User: Which surface of the DUF7344 domain-containing protein does this 79-residue minibinder cover?

Target: MKKTEAFRVLASADRQLVLHELVERDDGVSVDELSRHVAARRHKITPETVSSSAVERARVRLVHTHLPQLVATDTVDVDWDERRVSLTDDEATAELFEAATELDSWPPDDLLAPPSRSRG

Starting binder: PVRFTTPDGETILVILADDNEISIFLFRPDGTVRANLFVDPEEEFYEENLDADFDGENITVRDKRSGDTITVKLADVLR

In silico complex, binder last:
Amino acid sequence: MKKTEAFRVLASADRQLVLHELVERDDGVSVDELSRHVAARRHKITPETVSSSAVERARVRLVHTHLPQLVATDTVDVDWDERRVSLTDDEATAELFEAATELDSWPPDDLLAPPSRSRG
Amino acid sequence: PVRFTTPDGETILVILADDNEISIFLFRPDGTVRANLFVDPEEEFYEENLDADFDGENITVRDKRSGDTITVKLADVLR
């Protein structure tokens, strides 16, 4: 995977959070659990307090956009029958994480910023 | 994606993600990535209309057709 392709993969907060969750879980993670953790982490609240609508929005993006892209780049395997996701042992996955670790802090603790303050 | 260079030789890359999220990457002069920030606009942006500029303090991201804009301070990208 070329470095420019790696940053296109990393250009989504949800994809960065998915990759982070998967690296912590050697045996993979269910789609439902990924959706909840991504939604909770993205909004910096606990999984117990994240709204069902936020989880469902994260799930829609995950199933229809992010997982297909990660499969297409050979970075994850998805068992669609069991709805489980795991990282591949592919060279593309290794290269993706090499690019991510160039960040001063990855995964970033705060992936989202509030809008700019007025005037500043 | 929109790419431009600061006077200090760093590169700013602005990418519209497939879920209407705007991602901003800052690259050091040697090409390594230094920082990354995401913004979720309320308005819909389209890749074919995406534009951006930098005035020395603020990055402005614009959809050229709608005229919608989002402004992000470079300092916020760096945290």

Model: Its sheet lies across a largely nonpolar patch formed by target residues F7, L10, A11, S12 and A13. Around this, it reaches the target's R15, Q16 and R42 and the stretch from E102 to D104. The structures and binding effects described here are computed, not measured, however plausible they look.

User: Could you check whether D19L/E21D gives the target a stronger partner than the starting binder?

Model: No, a weaker one is predicted. Binder D19 touches target H66 and sits near the like-charged D14, while E21 on strand 3 bonds to the target's A13 backbone and pairs with R42. The variant cannot be placed reliably. The shorter aspartate may fall short of those partners, but either mutation could be responsible.

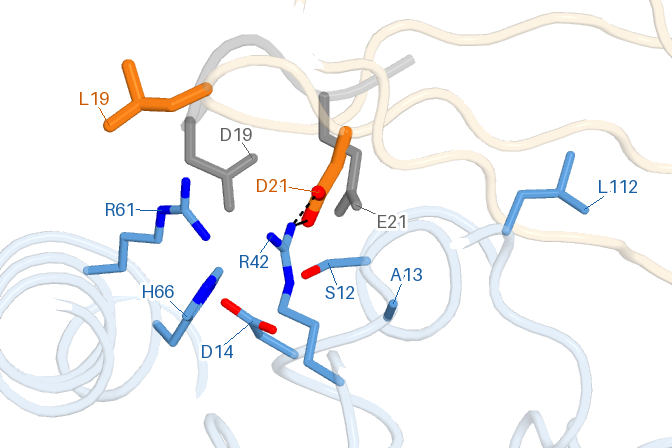
D19L/E21D near target A13, D14, R42 and H66, with old side chains gray, new ones orange and target residues blue. Here and below, any dashes link polar atoms that lie close in one sampled model; a bond that most other predictions lack is treated as absent in the text.

User: Is F25L favourable or unfavourable for binding?

Model: Strongly unfavourable, by prediction. Binder F25, on strand 3, rests against target F7, L10 and A11, and with leucine no dependable binding arrangement emerges. Leucine is still hydrophobic, so the patch probably needs the ring's size and flat face.

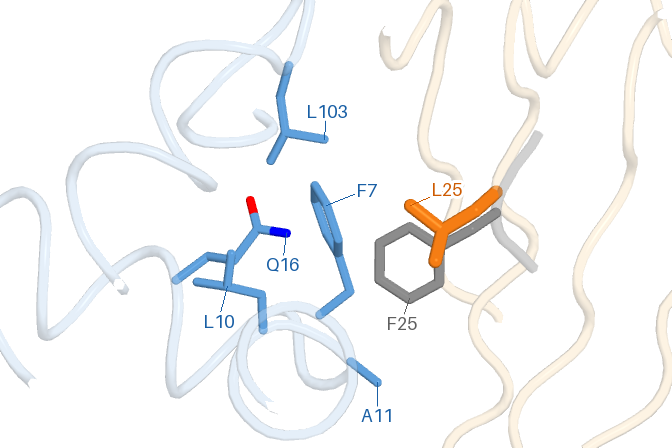
F25L beside target F7, L10 and A11.

User: Which binds more tightly, the D18P variant or the starting design?

Model: The starting design is expected to. Its loop residue D18 forms a salt bridge with target R15, touches T65 and hydrogen-bonds to Q69. Proline's side chain offers neither polar interaction and restricts the backbone, which may be why the variant's placement is uncertain.

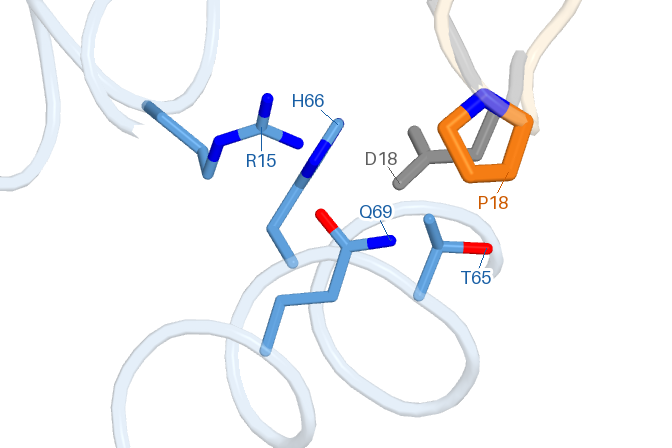
D18P beside target R15, T65 and Q69.

User: Should I prioritize I15M/F38D when choosing binders to make?

Model: No, predicted binding falls sharply. Binder I15 touches target A11, while F38 on strand 4 nestles among target A11, S12, A13, Q16 and L111. The variant yields no trustworthy complex. A charge in that nest is probably costly, though methionine's share cannot be separated.

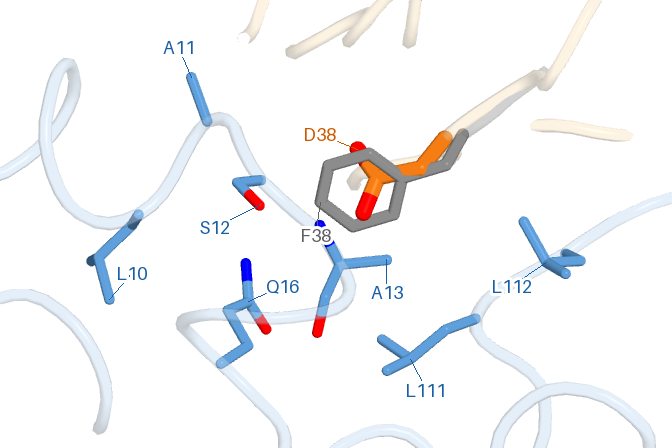
F38D laid onto the earlier design's pose, among target A11, A13, Q16 and L111.

User: Does D19N give the target a stronger partner?

Model: No, a weaker one in the model. Asparagine should relieve repulsion between the binder's loop and target D14 while keeping a similar shape beside H66, yet the variant finds no convincing position. The starting contacts do not explain this.

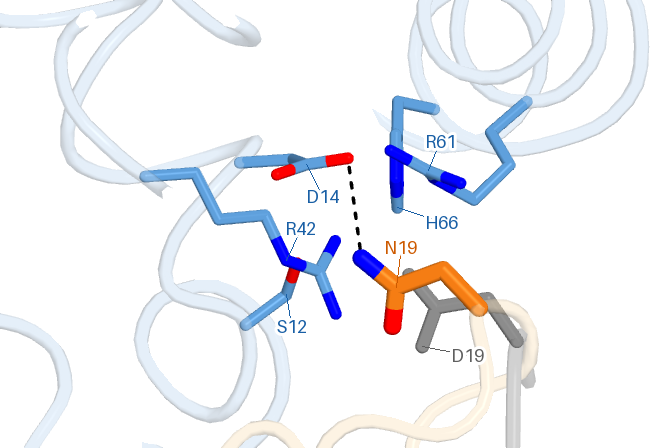
D19N near target D14, R42 and H66.

User: State whether V33A is favourable or unfavourable.

Model: Strongly favourable in the prediction, so it becomes the incumbent, the design that further mutations build on. In this binder loop, valine touches target F7, E102 and L103. Alanine keeps F7, L103 and the backbone hydrogen bond to E102. No added contact explains the gain, but a smaller, unbranched side chain may let the loop settle more comfortably.

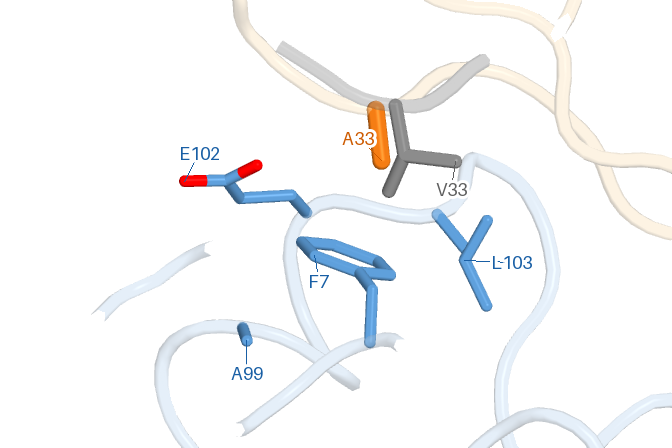
V33A beside target F7, E102 and L103.

User: Compare E21T/L37R with the incumbent: which binds more tightly?

Model: The variant is predicted to, and both mutations carry forward. Binder T21 gives up glutamate's bonds to target A13 and R42. On strand 4, R37 trades leucine's contact with target A113 for a salt bridge to D110, and binder D19 gains hydrogen bonds to target S12 and H66. The new charge pair plausibly helps, but neither mutation is tested alone.

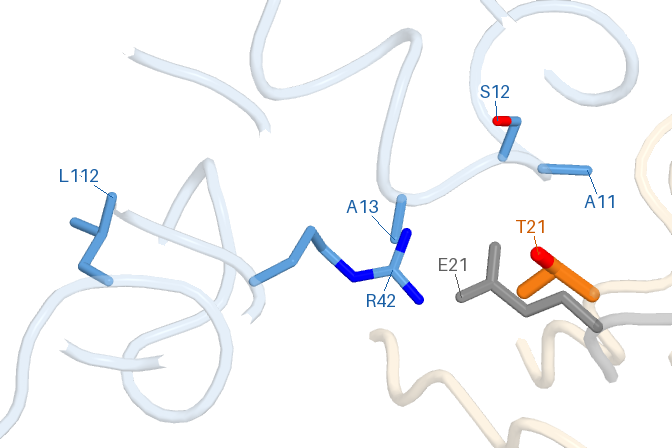
E21T near target A11, A13 and R42.

User: Does T32H/R34L deserve priority?

Model: No, computed binding falls. Binder residue 32 still touches target E102, and residue 34 keeps its backbone bond to target D104. However, binder R28 loses its salt bridge to D104. Removing an arginine beside this acidic stretch may hurt, though histidine could also contribute.

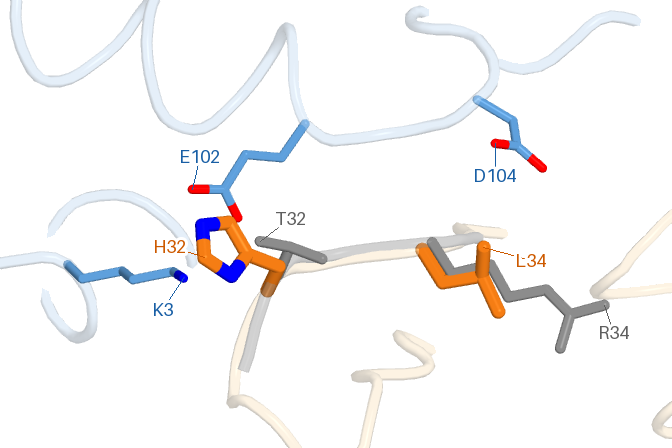
T32H/R34L beside target E102 and D104.

User: Could you check whether S23K/R37A makes a stronger partner than the incumbent?

Model: No, a far weaker one is expected, with no reliable bound arrangement. In the incumbent, S23 on strand 3 sits against target A11, and R37 pairs with target D110. Lysine may crowd the first site, while alanine cannot supply the charge for the second.

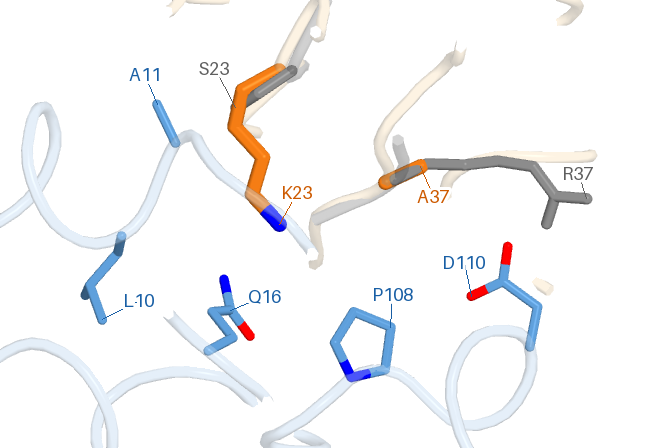
S23K/R37A laid onto the earlier design's pose, near target A11, Q16 and D110.

User: Is I15Y favourable or unfavourable?

Model: Favourable as modelled, and it joins the incumbent. On binder strand 2, isoleucine reaches only target A11, whereas tyrosine also covers F7 and R8, suggesting that a broad ring suits this helix face. Binder D19 and T21 gain bonds to target R42, although binder D18 loses its salt bridge to target R15.

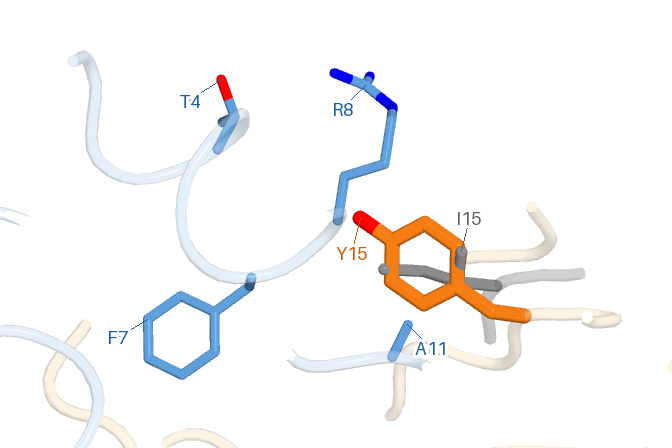
I15Y beside target F7, R8 and A11.

User: Which holds the target more tightly, T21S/R34F or the incumbent?

Model: The incumbent, by a wide predicted margin. Binder S21 loses threonine's hydrogen bond to target R42. F34 preserves the backbone bond to target D104, but binder R28 again loses its bridge there, and Y15 slips off target F7 and R8. Both mutations may disturb how the sheet sits.

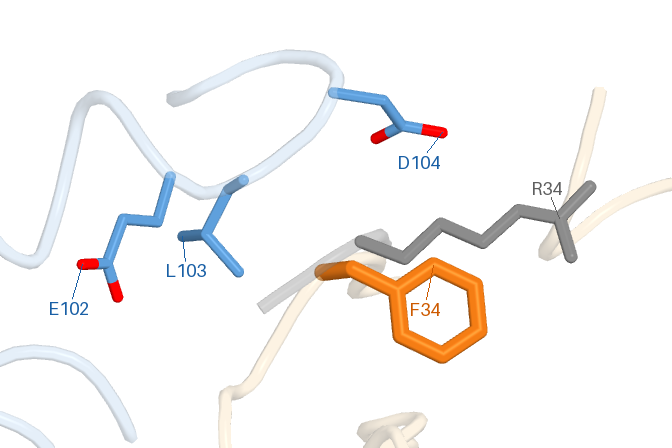
R34F beside target E102, L103 and D104.

User: Should I prioritize N36Y/F38T?

Model: No, expected binding drops steeply. On binder strand 4, Y36 exchanges asparagine's hydrogen bond to target Q16 for one to the L10 backbone, and lies against Q16, L103 and P108. T38 merely grazes target L111, abandoning phenylalanine's broad contact. The new ring apparently cannot make up for the missing one, though their effects are not separated.

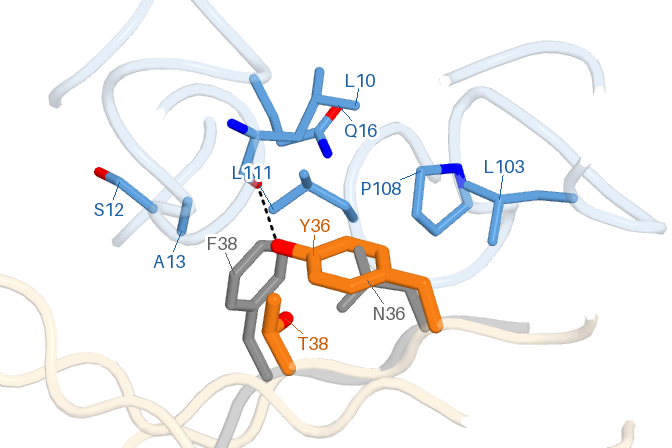
N36Y/F38T among target L10, Q16, P108 and L111.

User: Does S23A/R37L give the target a stronger partner?

Model: No, a much weaker one by prediction. Binder A23 touches target A11 as serine does, while L37 returns to target A113 and forfeits arginine's salt bridges to D109 and D110. Lost charge pairing is a likely cause, but removing the serine hydroxyl may matter too.

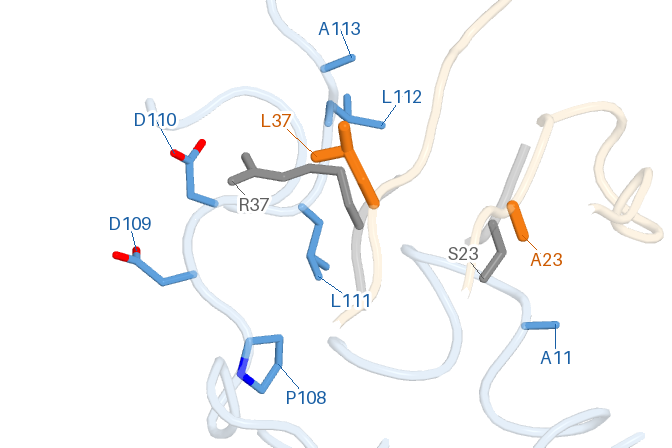
S23A/R37L near target A11, D109, D110 and A113.

User: State whether Y15I/A33V is favourable or unfavourable.

Model: Unfavourable in the model. Both mutations restore starting residues. Binder I15 keeps target A11 but lets go of F7 and R8, while V33 has the same partners as alanine. Binder D19 and T21 also lose their bonds to target R42. The direction agrees with the separate trials at these positions.

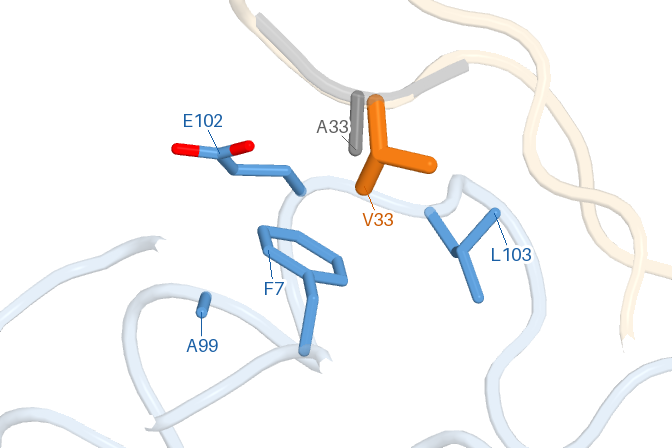
A33V beside target F7, E102 and L103.

User: Compare A35I with the incumbent: which binds more tightly?

Model: The incumbent is predicted to, by far. Either side chain on binder strand 4 only brushes target L103, so local contacts do not explain it. Elsewhere, binder A33 loses its packing against target E102, and R37 its bridge to target D110. The extra bulk may shift neighbouring parts of the binder.

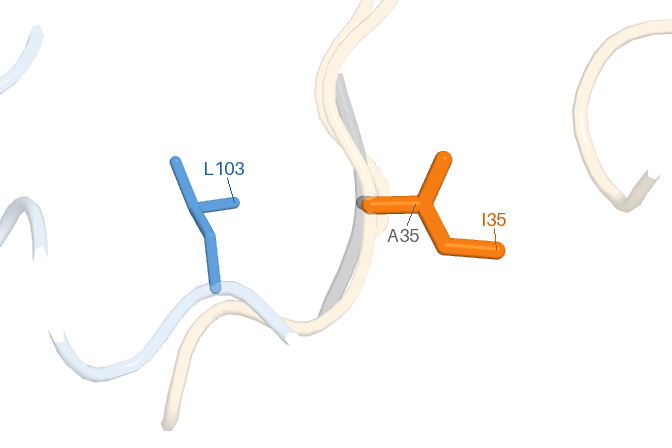
A35I beside target L103.

User: Is F38I one to prioritize?

Model: No, modelled binding falls heavily. Binder F38 spans target A11, S12, A13, Q16, P108 and L111, whereas isoleucine retains only A13. Hydrophobicity alone seems insufficient, since a short, branched side chain cannot spread across this site as a ring does.

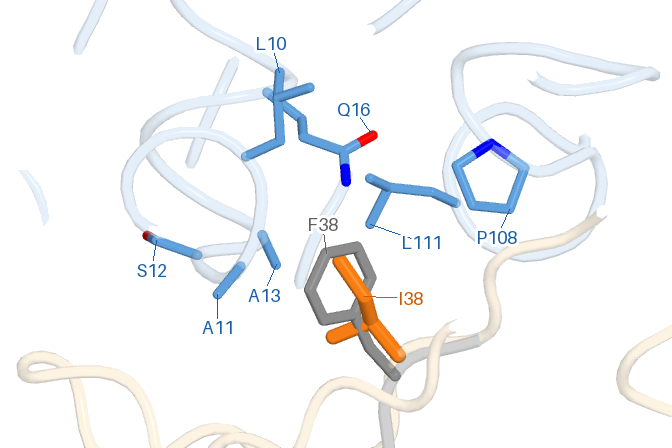
F38I among target A13, Q16, P108 and L111.

User: Would F38W give the target a stronger partner than the incumbent?

Model: No, a far weaker one is predicted. Tryptophan keeps target A13 and L111 but loses phenylalanine's other partners, and binder F25 parts from target L103. Gains elsewhere, including binder D18's bonds to target R15 and Q69, do not compensate. The larger ring probably fits the site poorly.

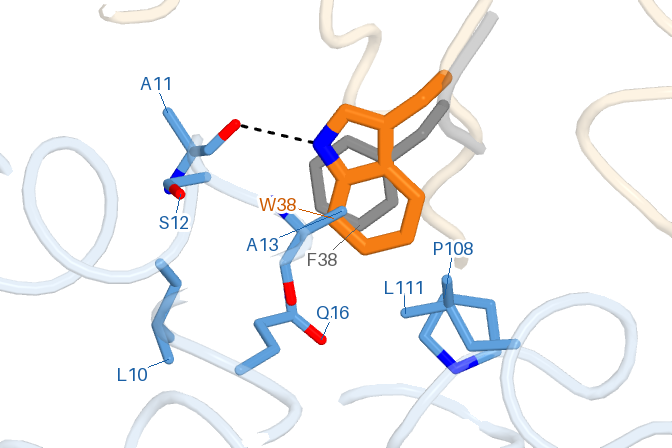
F38W among target A11, A13, Q16 and L111.

User: Which design comes out best overall?

Model: The one carrying I15Y/E21T/V33A/L37R. It is predicted to bind far better than the start, and its interface is modelled with confidence.

Final binder: PVRFTTPDGETILVYLADDNTISIFLFRPDGTARANRFVDPEEEFYEENLDADFDGENITVRDKRSGDTITVKLADVLR

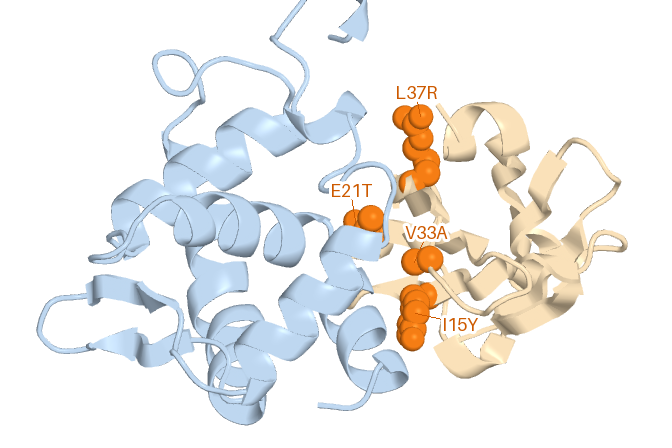
The final complex, with the target pale blue, the binder pale orange and the I15Y/E21T/V33A/L37R side chains as orange spheres.

User: What does this target want from a binder?

Model: The predictions favour aromatic rings over the target surface from F7 to Q16: tyrosine at binder position 15 and phenylalanine at 25 and 38. Shape seems to matter, since leucine at 25 and either isoleucine or tryptophan at 38 fare much worse. Near target L103, they favour small alanines at binder positions 33 and 35, over valine and isoleucine respectively.

Around that core, the favoured design pairs binder R37 with target D109 and D110, and binder R28 with target D104, whose backbone bonds to binder R34. Binder D19, T21 and D40 meet target R42. The case for binder T21, S23, R34, N36 and R37 is less certain, because they only change alongside other mutations. For predicted binding, avoid proline at binder position 18, asparagine at 19 and, more tentatively, removing the arginines that face the target's acidic residues.